Designing a minibinder against a Bacillota carbonic anhydrase

The target is a carbonic anhydrase from Bacillota.

Target sequence: MKNGQHPFAVIVSCSDSRVPPELLFDQALGDLFVVRVAGNVVTPVEMGSIEYAVEHLKVPLVVVLGHEECGAVTAAVQGGETHGSIAAIIEKIKPAVNEARVTKATGKDLIEKSADLNIQNALMDIAKSPIIKEGVETKQVRVIGAKYDLDEGLLKLMND

Starting binder: GKIDFRAVVRKKPGTDRYSVIQVVIEEDDDGKKTVEIIGKRFKNKKELIEFSESQLKKYLPGDEEARKELLEKVKNVKDMTVLEYRSVN

In silico complex, binder last:
């Protein structure tokens, strides 16, 4: 027997308290399958949650939702010593930061470009899943990326 | 400009309540893309249909046949349906 929940979208977002998926999308209890982790990263654990929702709960939409002024992205840009398991998050974000640095962006622009590329990297990681790939090819699921603007309350599309 | 319109419409099981997450991607003549994502709950099917008709008229103004087809999918939703439209490929 399937579980009692019936979400119609997966939201992969940052744990940042300013980005609560149900409030942002005007949804109620049971409506969203939420995967939240600092920096909206997708490791095998997060990927397992996404695959579960798509394959078992038949959710037809996955949104990777990053946001401006992300603390995890900022920490990855600033570098320095990390303690405990925070390092796992930073290491997942670093490829986006390294790619952003190639563009010669600095300061705030570097942080925001890194956040943009981090969303794109999450989208690429999700697309590598055989379960997600099959769902997309058969039009059972669509995966999109967006970035929430904390100042304006607006979403900006990242590449699909 | 180009429009990529997508929405997931869902009837909440055991209720007469409906939900939508709608994604609209617009591309201007310079290739710049903008996105709007709207999440909304509806108290009943009538409100869902009114919203859907309004959004379809806003984003698909020149394609009455597509608007009618997509609106019929909304009117006939039993559990969940996905609306898709692209004005240019």
């Amino acid at each position: 027997m399937k579980n009692g929940q019936h979400p119609f979208a997966v939201i992969v977002s940052c744990s940042d308290s300013r980005v609560p998926p149900e409030l942002l999308f005007d949804q109620a209890l049971g409506d969203l399958f939420v995967v939240r982790v600092a920096g909206n990263v997708v490791t095998p654990v997060e990927m397992g949650s996404i695959e579960y929702a798509v394959e078992h709960l038949k959710v037809p939409l996955v949104v990777v939702l990053g946001h401006e002024e992300c603390g995890a992205v900022t920490a990855a840009v600033q570098g320095g010593e990390t303690h405990g398991s925070i390092a796992a998050i930073i290491e997942k974000i670093k490829p986006a930061v390294n790619e952003a640095r190639v563009t010669k962006a600095t300061g705030k622009d570097l942080i925001e470009k890194s956040a943009d590329l981090n969303i794109q990297n999450a989208l690429m990681d999700i697309a590598k899943s055989p379960i997600i790939k099959e769902g997309v090819e058969t039009k059972q699921v669509r995966v999109i990326g967006a970035k929430y603007d904390l100042d304006e309350g607006l979403l900006k599309l990242m590449n699909d | 400009g180009k429009i990529d319109f997508r929405a997931v419409v869902r009837k909440k099981p055991g209720t007469d309540r409906y939900s939508v997450i709608q994604v609209v991607i617009e591309e201007d003549d310079d290739g710049k893309k903008t996105v709007e994502i709207i999440g909304k709950r509806f108290k009943n099917k009538k409100e869902l249909i009114e919203f859907s008709e309004s959004q379809l008229k806003k984003y698909l103004p020149g394609d009455e046949e597509a608007r009618k087809e997509l609106l019929e999918k909304v009117k006939n939703v039993k559990d969940m349906t996905v609306l898709e439209y692209r004005s240019v490929n």

Every structure and outcome here is computed, and none has been confirmed by experiment.

Round 1. What does I37V, in the binder's third strand, do to the starting design, our first reference? Prediction: it is harmful. Valine touches target F25 and L155 just as isoleucine does, but with one carbon fewer it probably fills this hydrophobic patch less well. I37 stays.

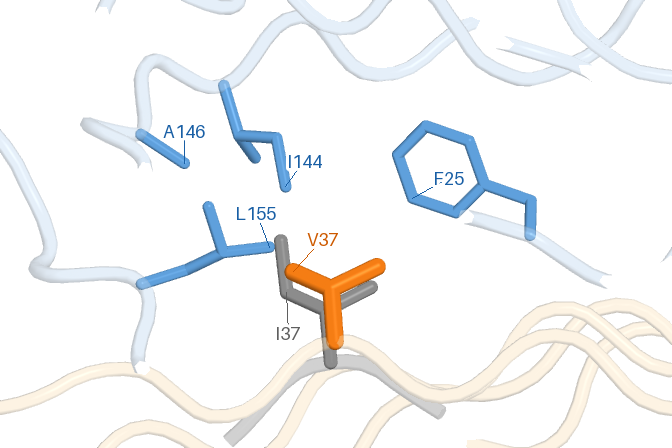
Binder I37V beside target F25, I144, A146 and L155, with the old side chain gray, the new one orange and target residues blue. Here and below, any dashes link polar atoms that lie close in one sampled model; the discussion ignores those that don't recur across predictions.

Round 2. How does R6Y, in the first strand, compare? Prediction: it comes out far ahead. The arginine lies against target R142, positive beside positive. Tyrosine keeps that contact, adds one with target L61 and hydrogen-bonds to the backbone of target P60. Relief of repulsion and a better fit probably both contribute. R6Y joins the reference.

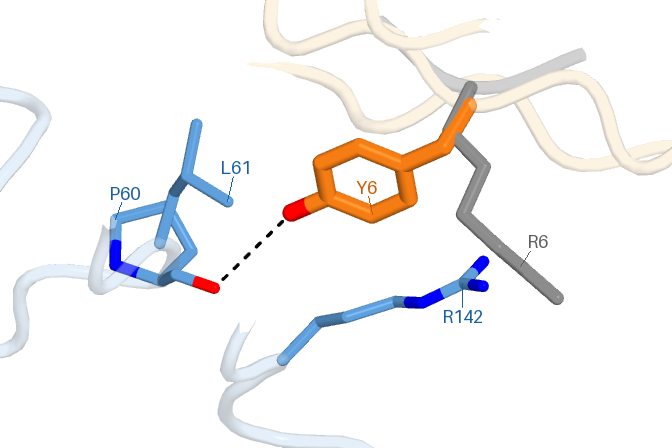
Binder R6Y with target P60, L61 and R142.

Round 3. What about R10M+K33L, in the first and third strands? Prediction: the pair is less likely to bind, by the model. Binder R10 rests against target F8, hydrogen-bonds to the H6 backbone and forms a salt bridge with D31; methionine keeps only the F8 contact. Leucine at 33 exchanges a salt bridge to target D160 for a glancing touch on L157. Either loss could matter, and neither substitution is kept.

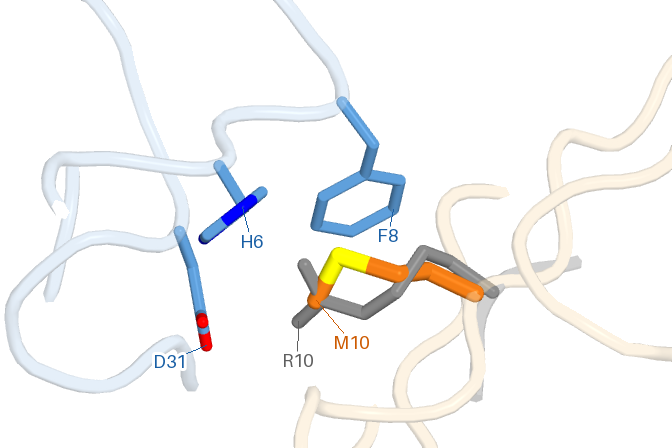
Binder R10M with target H6, F8 and D31.

Round 4. How does D4K+R41K, also in the first and third strands, fare? Prediction: it falls behind the reference. D4K removes a salt bridge to target R142 and puts a positive charge in that neighbourhood. Lysine at 41 retains the arginine's salt bridge to target D26, but loses its side-chain hydrogen bond to that residue's backbone and its contact with A28. The cost cannot be assigned to either alone, and both are dropped.

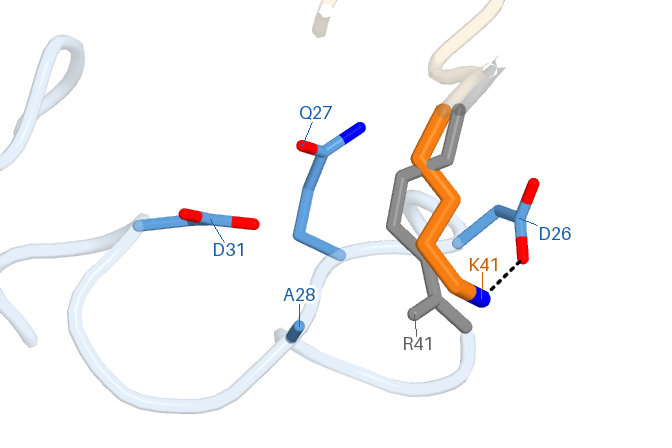
Binder R41K with target D26, Q27, A28 and D31.

Round 5. What happens with R41I alone? Prediction: it is harmless, with no real gain. Isoleucine gives up the salt bridge and hydrogen bonds to target D26 yet still lies along D26, Q27 and A28. Meanwhile, the backbones of binder V20 and K40 gain hydrogen bonds to target Q27, which may compensate. Charge seems dispensable here, though the reference keeps R41.

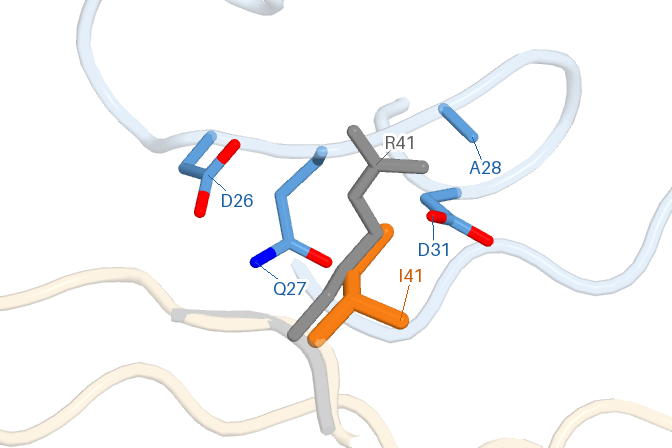
Binder R41I with target D26, Q27, A28 and D31.

Round 6. And K33A by itself? Prediction: it comes out about level. The salt bridge to target D160 disappears, and alanine merely brushes L157 and N159. That bridge, at the very end of the target chain, apparently contributes little, which points toward R10M as the source of the cost in round 3. K33 remains.

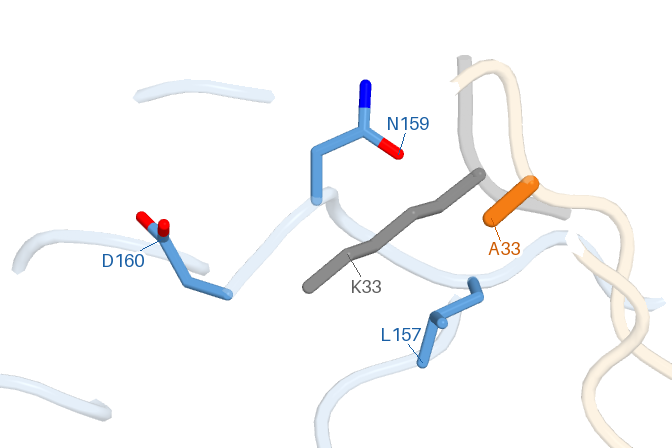
Binder K33A with target L157, N159 and D160.

Round 7. What follows from G39V, in the third strand? Prediction: the design is far less likely to bind, by the model. Glycine only grazes target F25, D26 and Q27. Valine makes firmer contact with F25, but binder I21 loses its own contact there. Backbone hydrogen bonds also go, between binder K12 and target L29 and between binder R41 and target D26. The added bulk probably keeps the surfaces from settling together, so G39 stays.

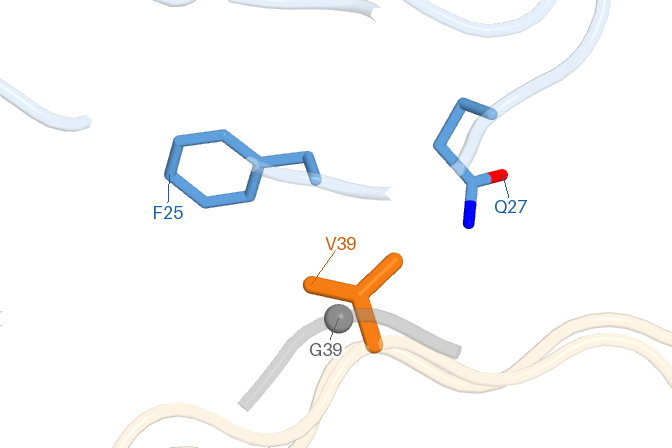
Binder G39V with target F25 and Q27.

Round 8. How does R10I perform on its own? Prediction: it is harmful. Isoleucine preserves the contact with target F8 but can make neither the H6 hydrogen bond nor the D31 salt bridge. Nearby, binder K12 loses its bond to target L29, P13 leaves target H6 and M80 leaves target F8. New contacts with target Q27 do not make up the difference. R10 appears to anchor this region, and it is retained.

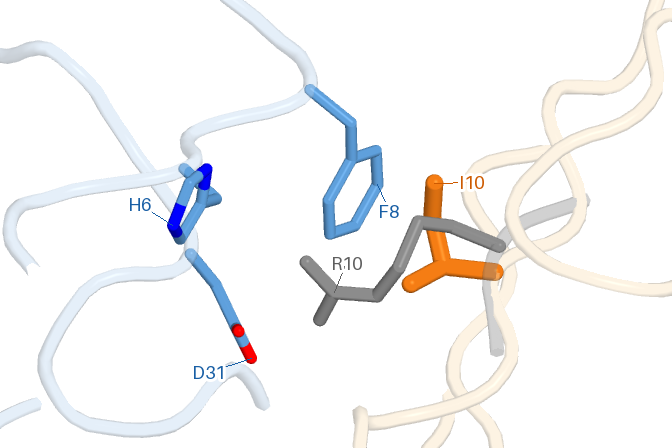
Binder R10I with target H6, F8 and D31.

Round 9. What of D4G+R10K, both in the first strand? Prediction: the pair comes out behind. Glycine forfeits the salt bridge to target R142. Lysine, although positive, touches only target F8, suggesting that arginine's reach and branched tip matter for engaging H6 and D31. Binder S19 gains a hydrogen bond to target D31, without rescuing the design. The substitutions are not tested apart, and neither is adopted.

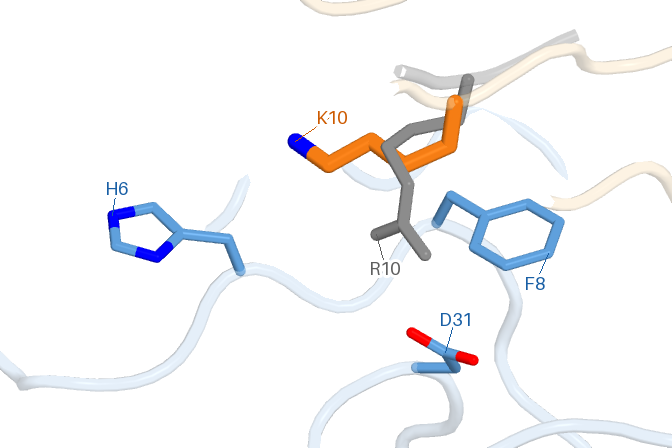
Binder R10K with target H6, F8 and D31.

Round 10. Where does R10Q+R86D, in the first and fourth strands, leave us? Prediction: with a design less likely to bind, by the model. Glutamine keeps the F8 contact and the H6 hydrogen bond on the target, but not the D31 salt bridge. R86D removes a positive charge near target R142 without forming a lasting contact. Losing the bridge plausibly outweighs any relief, although R86D's own effect is unknown. The reference stands.

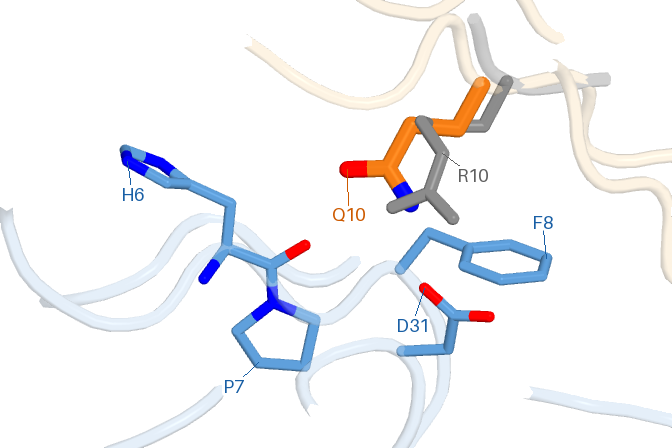
Binder R10Q with target H6, P7, F8 and D31.

Round 11. What does E84S do in the fourth strand? Prediction: it is harmless but no more helpful than glutamate. Neither side chain holds a persistent contact with the target. Binder V82 regains a contact with target P60 that lapsed in round 2, to no evident benefit. E84S is not carried forward.

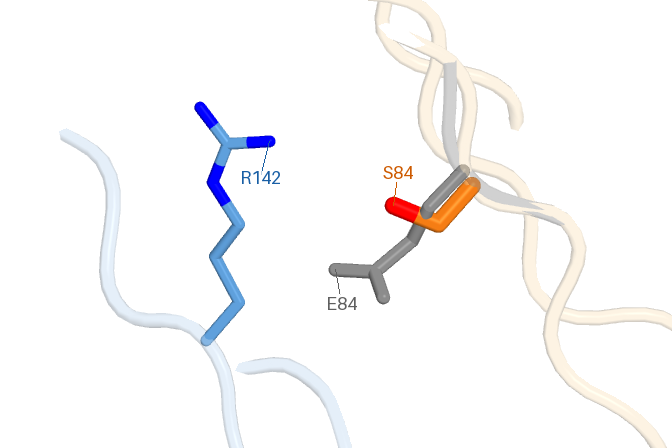
Binder E84S with target R142.

Round 12. How does R10L+K33R compare? Prediction: it comes out behind. Arginine at 33 preserves the salt bridge to target D160, whereas leucine at 10 keeps only target F8. Position 10 is therefore the likelier cause: every replacement tried there loses the D31 salt bridge, and every design carrying one trails the reference. Both substitutions are set aside.

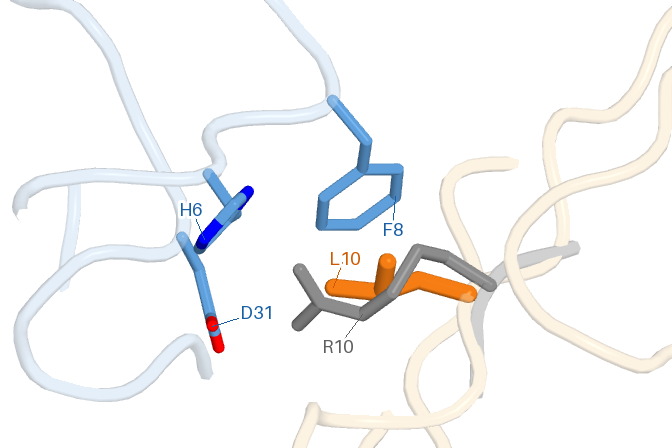
Binder R10L with target H6, F8 and D31.

Round 13. What is the effect of Q22L+E84D, in the second and fourth strands? Prediction: the pair is helpful. Neither position engages the target consistently, before or after, so direct contacts do not explain the gain. Elsewhere, binder V23 picks up target L61, K33 picks up L157 and V35 picks up L155, while binder I21 loses target F25. The strands may sit a little differently, but neither substitution can be credited alone. Both join the reference.

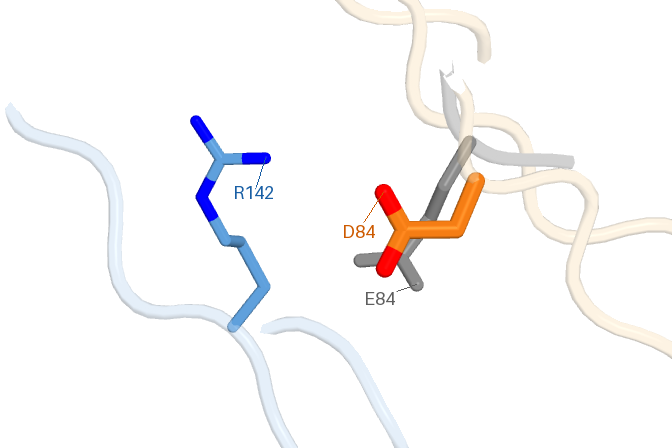
Binder E84D with target R142.

Round 14. How does R41L fare on this reference? Prediction: it is harmful. Leucine hydrogen-bonds to target D26 through its backbone, but loses the salt bridge and the close fit along D26, Q27 and A28. Binder V23 also loses target L61, and binder I25 and K33 lose L157. Isoleucine kept that fit and was tolerated, albeit on an earlier reference, so shape may matter more than charge. R41 stays.

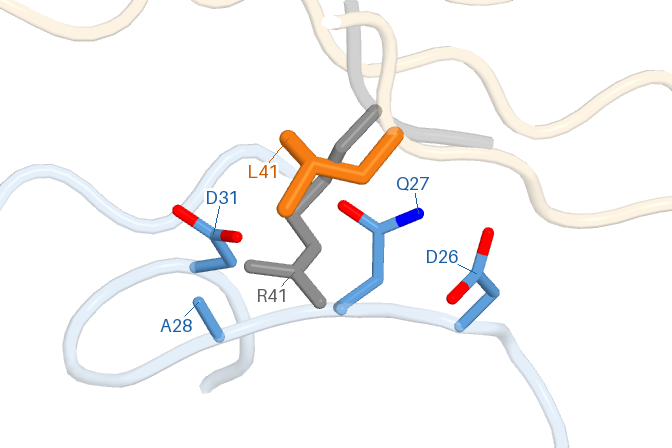
Binder R41L with target D26, Q27, A28 and D31.

Round 15. What about Y6W? Prediction: the design is less likely to bind, by the model. Tryptophan still touches target L61 and R142, but lacks tyrosine's hydroxyl and loses the hydrogen bond to the P60 backbone. Binder V8 and V23 come away from target L61, and binder V35 from L155, suggesting that the larger ring disturbs the surrounding fit. Y6 is kept.

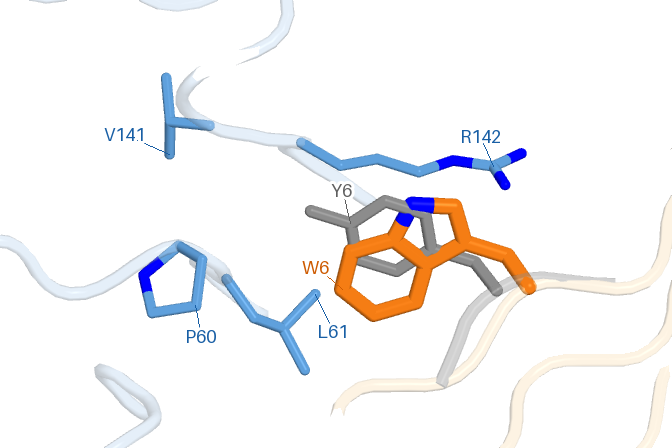
Binder Y6W with target P60, L61, V141 and R142.

The best design overall carries R6Y+Q22L+E84D. It comes out far ahead of the start in the prediction, with a confidently modelled interface.

Final binder: GKIDFYAVVRKKPGTDRYSVILVVIEEDDDGKKTVEIIGKRFKNKKELIEFSESQLKKYLPGDEEARKELLEKVKNVKDMTVLDYRSVN

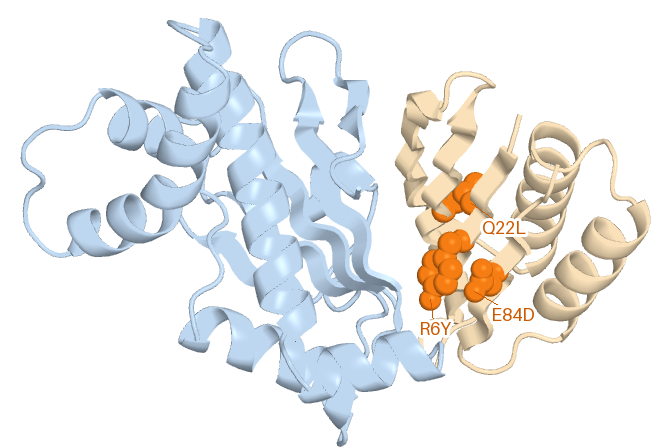
The final complex, with the target pale blue, the binder pale orange and side chains that differ from the start as orange spheres.

What does this target want from a binder? The predictions favor a hydrophobic strand surface with specific polar anchors. Binder V8, I21, V23, I25, V35, I37, M80 and V82 cover target F8, F25, P60, L61, I144, L155 and L157; of these, only position 37 is tested, and it favors isoleucine over valine. Position 6 does best with tyrosine, which fits beside target L61 and R142 while bonding to the P60 backbone. Position 10 favors arginine, linking target H6, F8 and D31, and position 39 favors the room that glycine leaves.

Position 41 seems to need a side chain that follows target D26 through A28, as arginine and isoleucine do. An acid at position 4 pairs with target R142 and looks worth keeping, though it is never changed alone. Position 33 tolerates alanine and position 84 serine, while L22 and D84 are favored as a pair. The predictions argue against arginine or tryptophan at 6, replacing R10, bulk at 39 and leucine at 41.